# Fitting a nanobody to a plasmid stabilization system protein

A tryptophan on a helix, met by side chains from two nanobody loops, is the landmark of this site. It belongs to our target, a plasmid stabilization system protein from Bacillota.

Target sequence: MYQVKPKNINRFKHDFERLEKREREKVWQALKTLTEIPVPPNAICLEKNYYRLKIDNIRILYQILDEKIILIGAIVKRNENTYKNWKKYFK

Starting nanobody: QVQLVESGGGLVQAGGSLRLSCAASGSISDLLSMGWYRQAPGKQRELVAAILIGDLTKYGDFVKGRFTISRGNAKNTVYLQMNSLSVEDTAVYYCAAPSLGNLFGPVDYWGQGTQVTVSS

Co-folded model of the target and the binder:
Amino acid sequence: MYQVKPKNINRFKHDFERLEKREREKVWQALKTLTEIPVPPNAICLEKNYYRLKIDNIRILYQILDEKIILIGAIVKRNENTYKNWKKYFK
Amino acid sequence: QVQLVESGGGLVQAGGSLRLSCAASGSISDLLSMGWYRQAPGKQRELVAAILIGDLTKYGDFVKGRFTISRGNAKNTVYLQMNSLSVEDTAVYYCAAPSLGNLFGPVDYWGQGTQVTVSS
């Protein structure tokens, strides 16, 4: 079972708490699924060990590390910059 | 490190209510969720309720709407309001949290527990 941890706790709280309640419930369930299925069908590989999970108009950017750790980089809405700028969320 | 201290347990008659409190101290800014577990004699420890960031809540199936978990104004305190108690709710109730920085995973921090006894 994978541990799911925010890369930056304050960013995660900010990203998560700005979502509508229905959206927060969907995102939470998707994050829970990552503990058992680190690359589910609605995930796209951006680069080795870096993924983007799609939930409606929400994108979760995450990294899989050794020792079964998943780092959440950001929770963002669909936009044209998500693909080009995703690395900044892991620095 | 996180320390969890429960209070509010005691003896209550069936049909009654009781409110448990859990105060967290230490490095609590990284504490992403808190919850309550209970253990009756001879049984396994089971989830009663959890409160997550964004104030999402989860309950064990046996709760059936009778219990409510909430945060205090200071956010370092979590409450469990227990209504319509029955003898089957008699147990030690533990405040619990996962390792700091984890959204999910096994409980890493346990309180010492507070006894709830429901008499018929």

Every structure and binding outcome here is computed by a prediction model rather than measured. Numbering runs sequentially along each chain, not by an antibody scheme. Substitutions are always in the binder, and each mutant is built on and compared with the running best.

## 1. L52→I + F104→G

Q: Is L52→I + F104→G worth synthesizing for tighter binding?

A: No, it is predicted to bind worse. In the starting design, L52 in CDR2 rests on target W28, while F104 in CDR3 lies against target V4, W28, L31, K32 and T35. The mutant cannot be placed reliably. Losing the ring is a plausible cause, but the two substitutions are not separated.

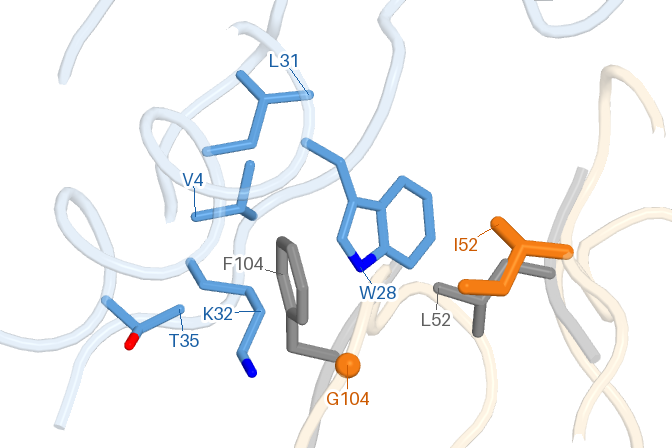
L52→I + F104→G, with old side chains gray, new ones orange, and target V4, W28, L31, K32 and T35 blue. Only one of the repeated predictions is pictured each time, with dashes for its possible hydrogen bonds; the discussion ignores those that don't recur across predictions.

## 2. K58→D

Q: Does K58→D raise predicted binding?

A: It doesn't; it lowers it. K58 in CDR2 sits near the target's equally positive K32, so an acid might seem a natural partner. Yet the model finds no dependable pose with aspartate, leaving no contacts to explain the loss.

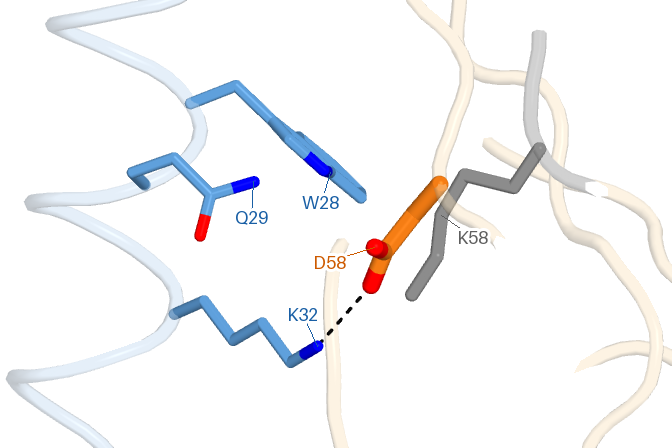
K58→D beside target W28, Q29 and K32.

## 3. K58→R

Q: Could K58→R give the binder a tighter hold?

A: Yes, a far tighter predicted hold. Where lysine sits close to target K32, arginine forms a salt bridge with target E25. Since the charge is unchanged, arginine's longer reach and broad guanidinium group probably matter. This mutant becomes the running best.

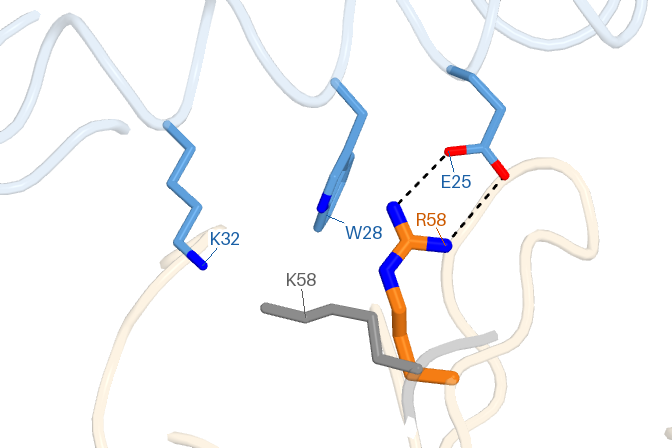
K58→R with target E25, W28 and K32.

## 4. F104→N

Q: Consider F104→N. Does it raise, lower or preserve binding?

A: It roughly preserves predicted binding. Asparagine keeps none of the ring's contacts, and the nanobody shifts. Binder L103 loses its backbone hydrogen bond to target V4 and its packing on V4 and P6. Perhaps in compensation, binder L32 and L100 settle on target F12, with L100 also reaching V4. The running best keeps F104.

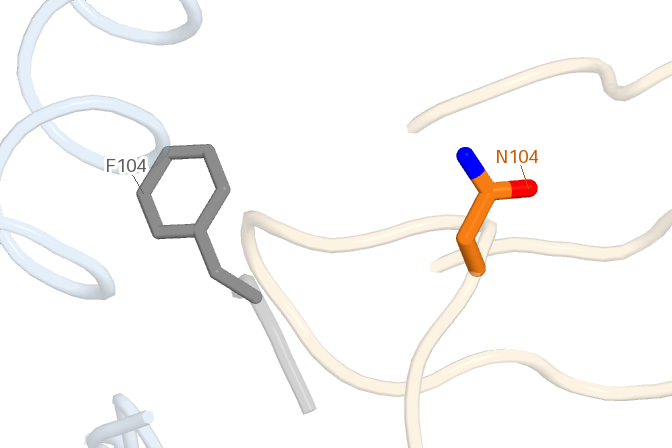
F104→N, with the old binder laid onto the new pose.

## 5. I53→F + F104→L

Q: Does I53→F + F104→L gain affinity?

A: No, computed affinity falls. In CDR2, F53 keeps isoleucine's contacts with target F12 and K13 but loses F16 and W28. L104 retains the ring's partners and adds a backbone hydrogen bond to target V4. CDR3 gains other contacts, but binder S29, D30 and G54 lose theirs. Neither substitution can be blamed alone.

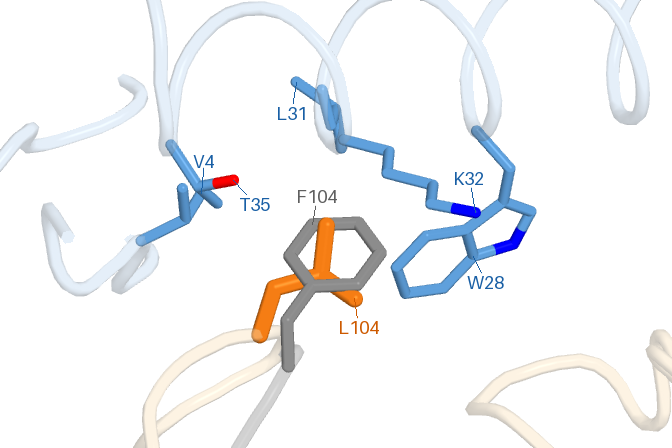
F104→L among target V4, W28, L31, K32 and T35.

## 6. F104→Y

Q: Is F104→Y worth making if we want tighter binding?

A: No, it is predicted to bind far worse. Tyrosine keeps phenylalanine's packing, hydrogen-bonds to target W28 and adds a backbone bond to target V4, while binder G54 loses its bond to target R24. These contacts hardly explain so large a drop; burying a hydroxyl here may be costly.

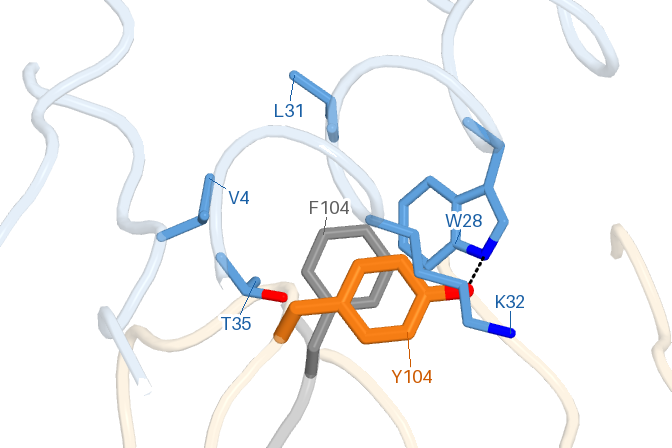
F104→Y among target V4, W28, L31, K32 and T35.

## 7. G101→N

Q: Does G101→N raise modelled binding?

A: It does, and N101 joins R58 in the running best. Glycine and asparagine at this CDR3 position both merely graze target V4, K5, P6 and I9, and binder L32 loses contact with target P6. The contacts do not explain the gain.

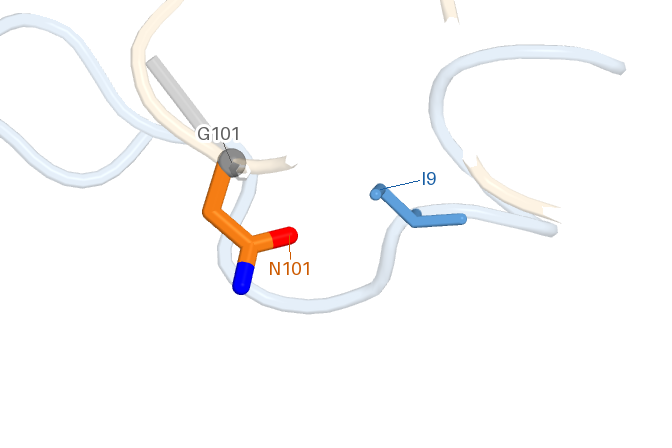
G101→N near target I9.

## 8. I53→L + N102→F

Q: Could I53→L + N102→F tighten the hold?

A: No, the predicted hold is far looser. I53 now touches target F12, K13, F16, E17 and W28; leucine, branching farther from the backbone, misses W28. In CDR3, F102 lies against target Q3 and K5, which asparagine only brushes. This pair alone cannot tell us which substitution costs more.

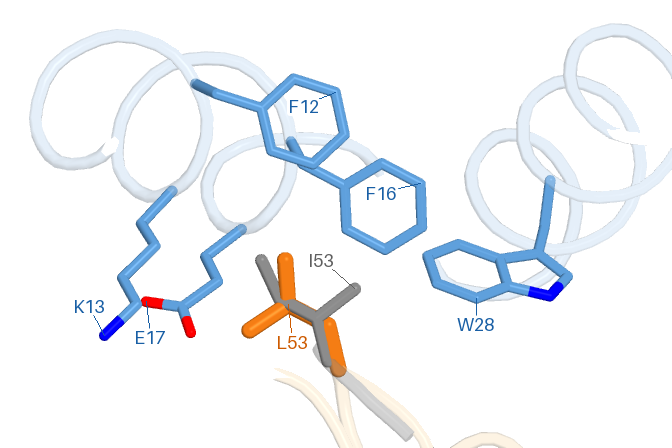
I53→L with target F12, K13, F16, E17 and W28.

## 9. D30→Y + L56→V

Q: Consider D30→Y + L56→V. Does binding rise, fall or stay level?

A: Predicted binding falls sharply. In CDR1, residue 30 trades target I9 for K13, while binder S29 and L32 lose their contacts with that lysine. In CDR2, L56 spans target F16, R24, E25 and W28, but the shorter valine reaches only F16. Either disruption could contribute.

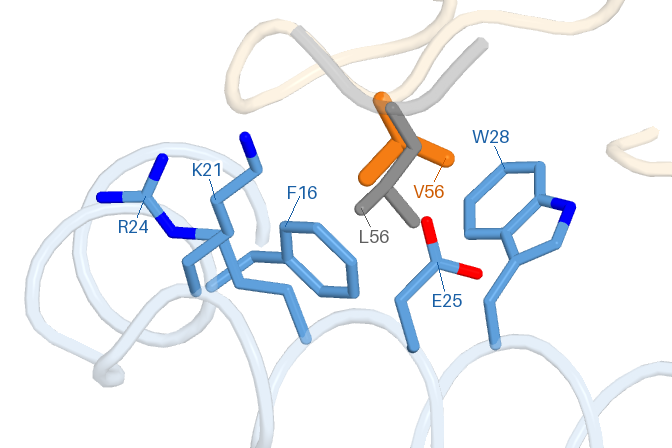
L56→V with target F16, K21, R24, E25 and W28.

## 10. D30→R + I53→L

Q: Is D30→R + I53→L a gain-of-affinity pair?

A: No, it reduces predicted affinity. R30 rests on target I9 as aspartate does, and L53 again misses target W28. That recurring loss suggests isoleucine's shape fits better, though the charge reversal at position 30 may also count.

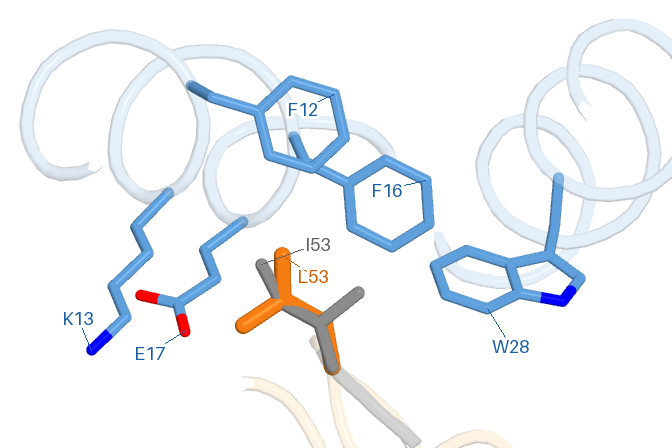
I53→L beside target F12, K13, F16, E17 and W28.

## 11. N102→F

Q: Is N102→F alone worth synthesizing?

A: No, it is expected to bind worse, although the ring turns asparagine's glancing contact into packing on target Q3 and K5. The contacts leave this unexplained. The drop is smaller than in mutant 8, suggesting that I53→L adds a cost there.

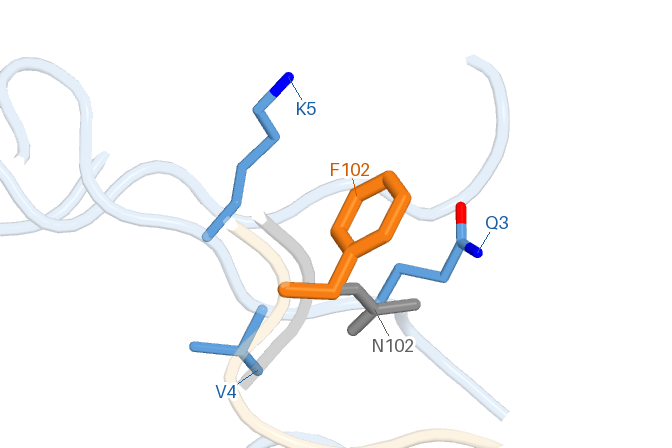
N102→F beside target Q3, V4 and K5.

## 12. G54→S

Q: Does G54→S raise computed binding?

A: No, it lowers it. G54 in CDR2 makes a backbone hydrogen bond to target R24, whereas serine simply leans on that residue. Glycine may permit a backbone shape that the bond requires.

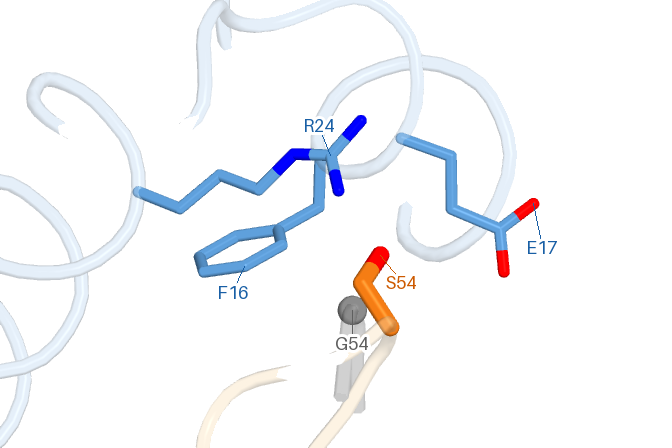
G54→S near target F16, E17 and R24.

## 13. F104→W

Q: Could F104→W strengthen the binder's grip?

A: No, the modelled grip is much weaker. Tryptophan keeps phenylalanine's contacts with target V4, W28, L31 and K32 but loses T35. Together with tyrosine, it suggests that this patch has little room for anything larger than phenylalanine.

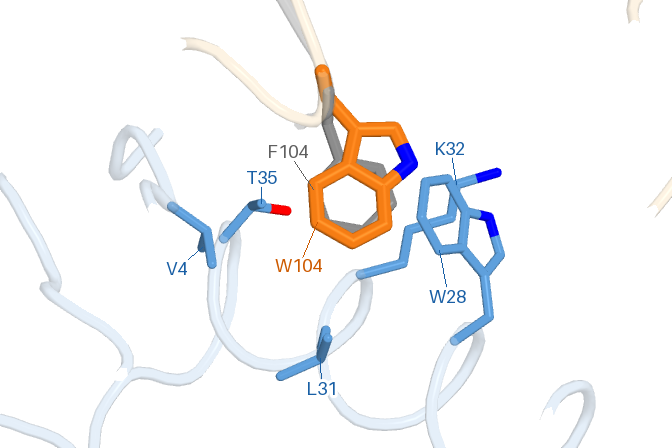
F104→W among target V4, W28, L31, K32 and T35.

## 14. N101→F

Q: Consider N101→F. Does it raise, lower or preserve binding?

A: It lowers predicted binding. Like asparagine, the ring only skims target V4, K5 and P6, and it loses the light touch on I9. It apparently adds hydrophobic surface with nowhere to bury it.

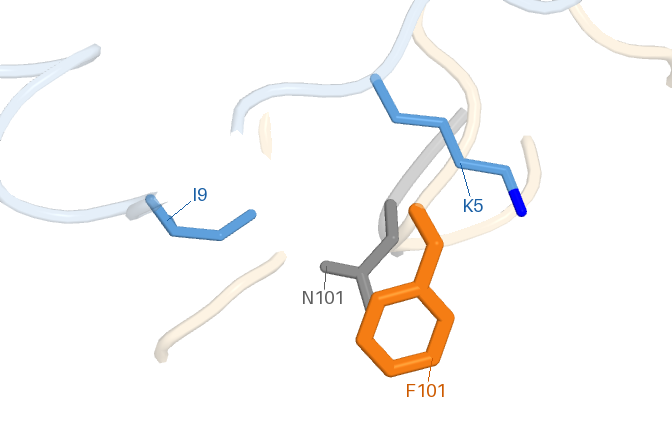
N101→F near target K5 and I9.

## 15. N101→K

Q: Is N101→K a gain-of-affinity substitution?

A: No, predicted affinity is about unchanged, so N101 stays. Lysine also skims target V4, K5 and P6 and misses I9. Since it fares better than phenylalanine with the same contacts, this position may prefer a polar side chain.

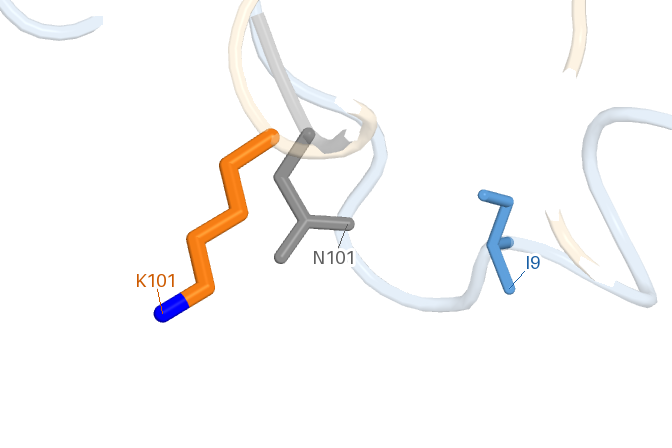
N101→K near target I9.

## 16. P98→K + N102→F

Q: Is P98→K + N102→F worth making for tighter binding?

A: Likely so: predicted binding improves, and both enter the running best. Neither proline nor lysine at 98 steadily touches the target, and F102 again covers target Q3 and K5. Binder L100 gains target I9 and F12, binder L32 trades target K13 for W28, and binder I53 loses W28. Only P98→K separates this from mutant 11, so it makes the difference, perhaps by letting CDR3 resettle.

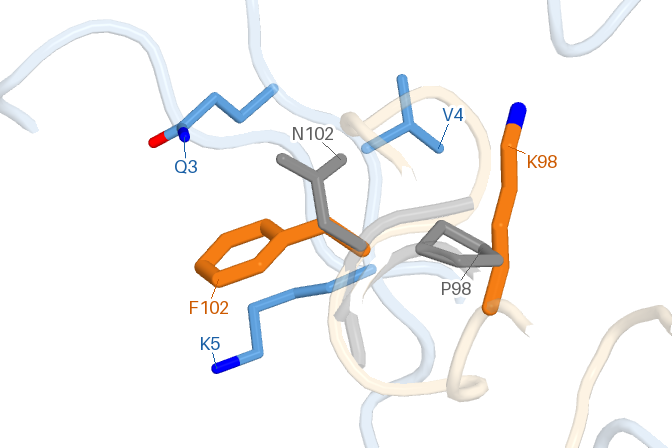
P98→K + N102→F with target Q3, V4 and K5.

## 17. F102→S

Q: Does F102→S raise predicted binding?

A: It doesn't; the prediction is essentially flat, and F102 stays. Serine gives up the packing on target Q3 and K5 and only brushes V4 and K5, so the ring seems to contribute little.

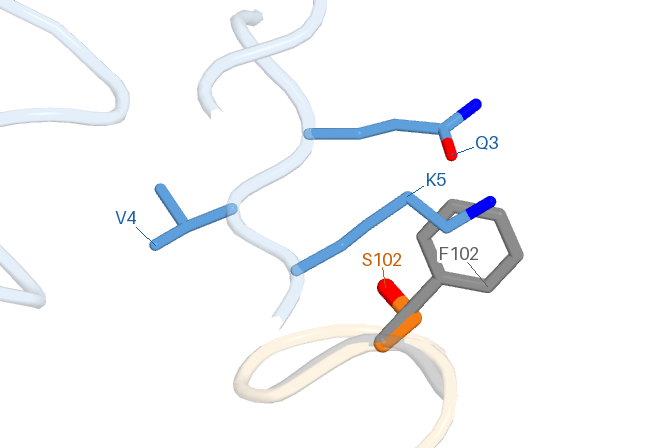
F102→S beside target Q3, V4 and K5.

## What this target wants

The overall best is mutant 16: QVQLVESGGGLVQAGGSLRLSCAASGSISDLLSMGWYRQAPGKQRELVAAILIGDLTRYGDFVKGRFTISRGNAKNTVYLQMNSLSVEDTAVYYCAAKSLNFLFGPVDYWGQGTQVTVSS

It carries K58→R + P98→K + G101→N + N102→F and is predicted to bind far better than the start, with a confidently modelled interface.

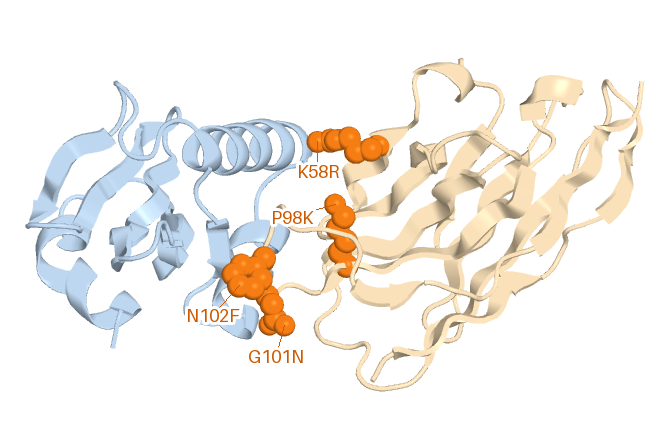
The final complex, with the target pale blue, the binder pale orange and side chains that differ from the start as orange spheres.

The predictions favor a hydrophobic core around target W28, built from binder L32, L52, L56, L103 and F104, with I53 on target F16 and L100 on target I9, F12 and K13. Polar anchors surround it: arginine at 58 pairs with target E25, and the backbones of binder S29, G54 and L103 bond to target K13, R24 and V4, respectively.

Within CDR3, they favor a polar residue at 101 and, at least alongside F102, lysine over proline at 98. With K98 present, position 102 accepts phenylalanine or serine.

They disfavor aspartate at 58, serine at 54, phenylalanine at 101 and especially tyrosine or tryptophan at 104, where asparagine is tolerated with a shifted pose. Replacing I53 or shortening L56 also looks unfavorable, though that evidence comes from paired substitutions.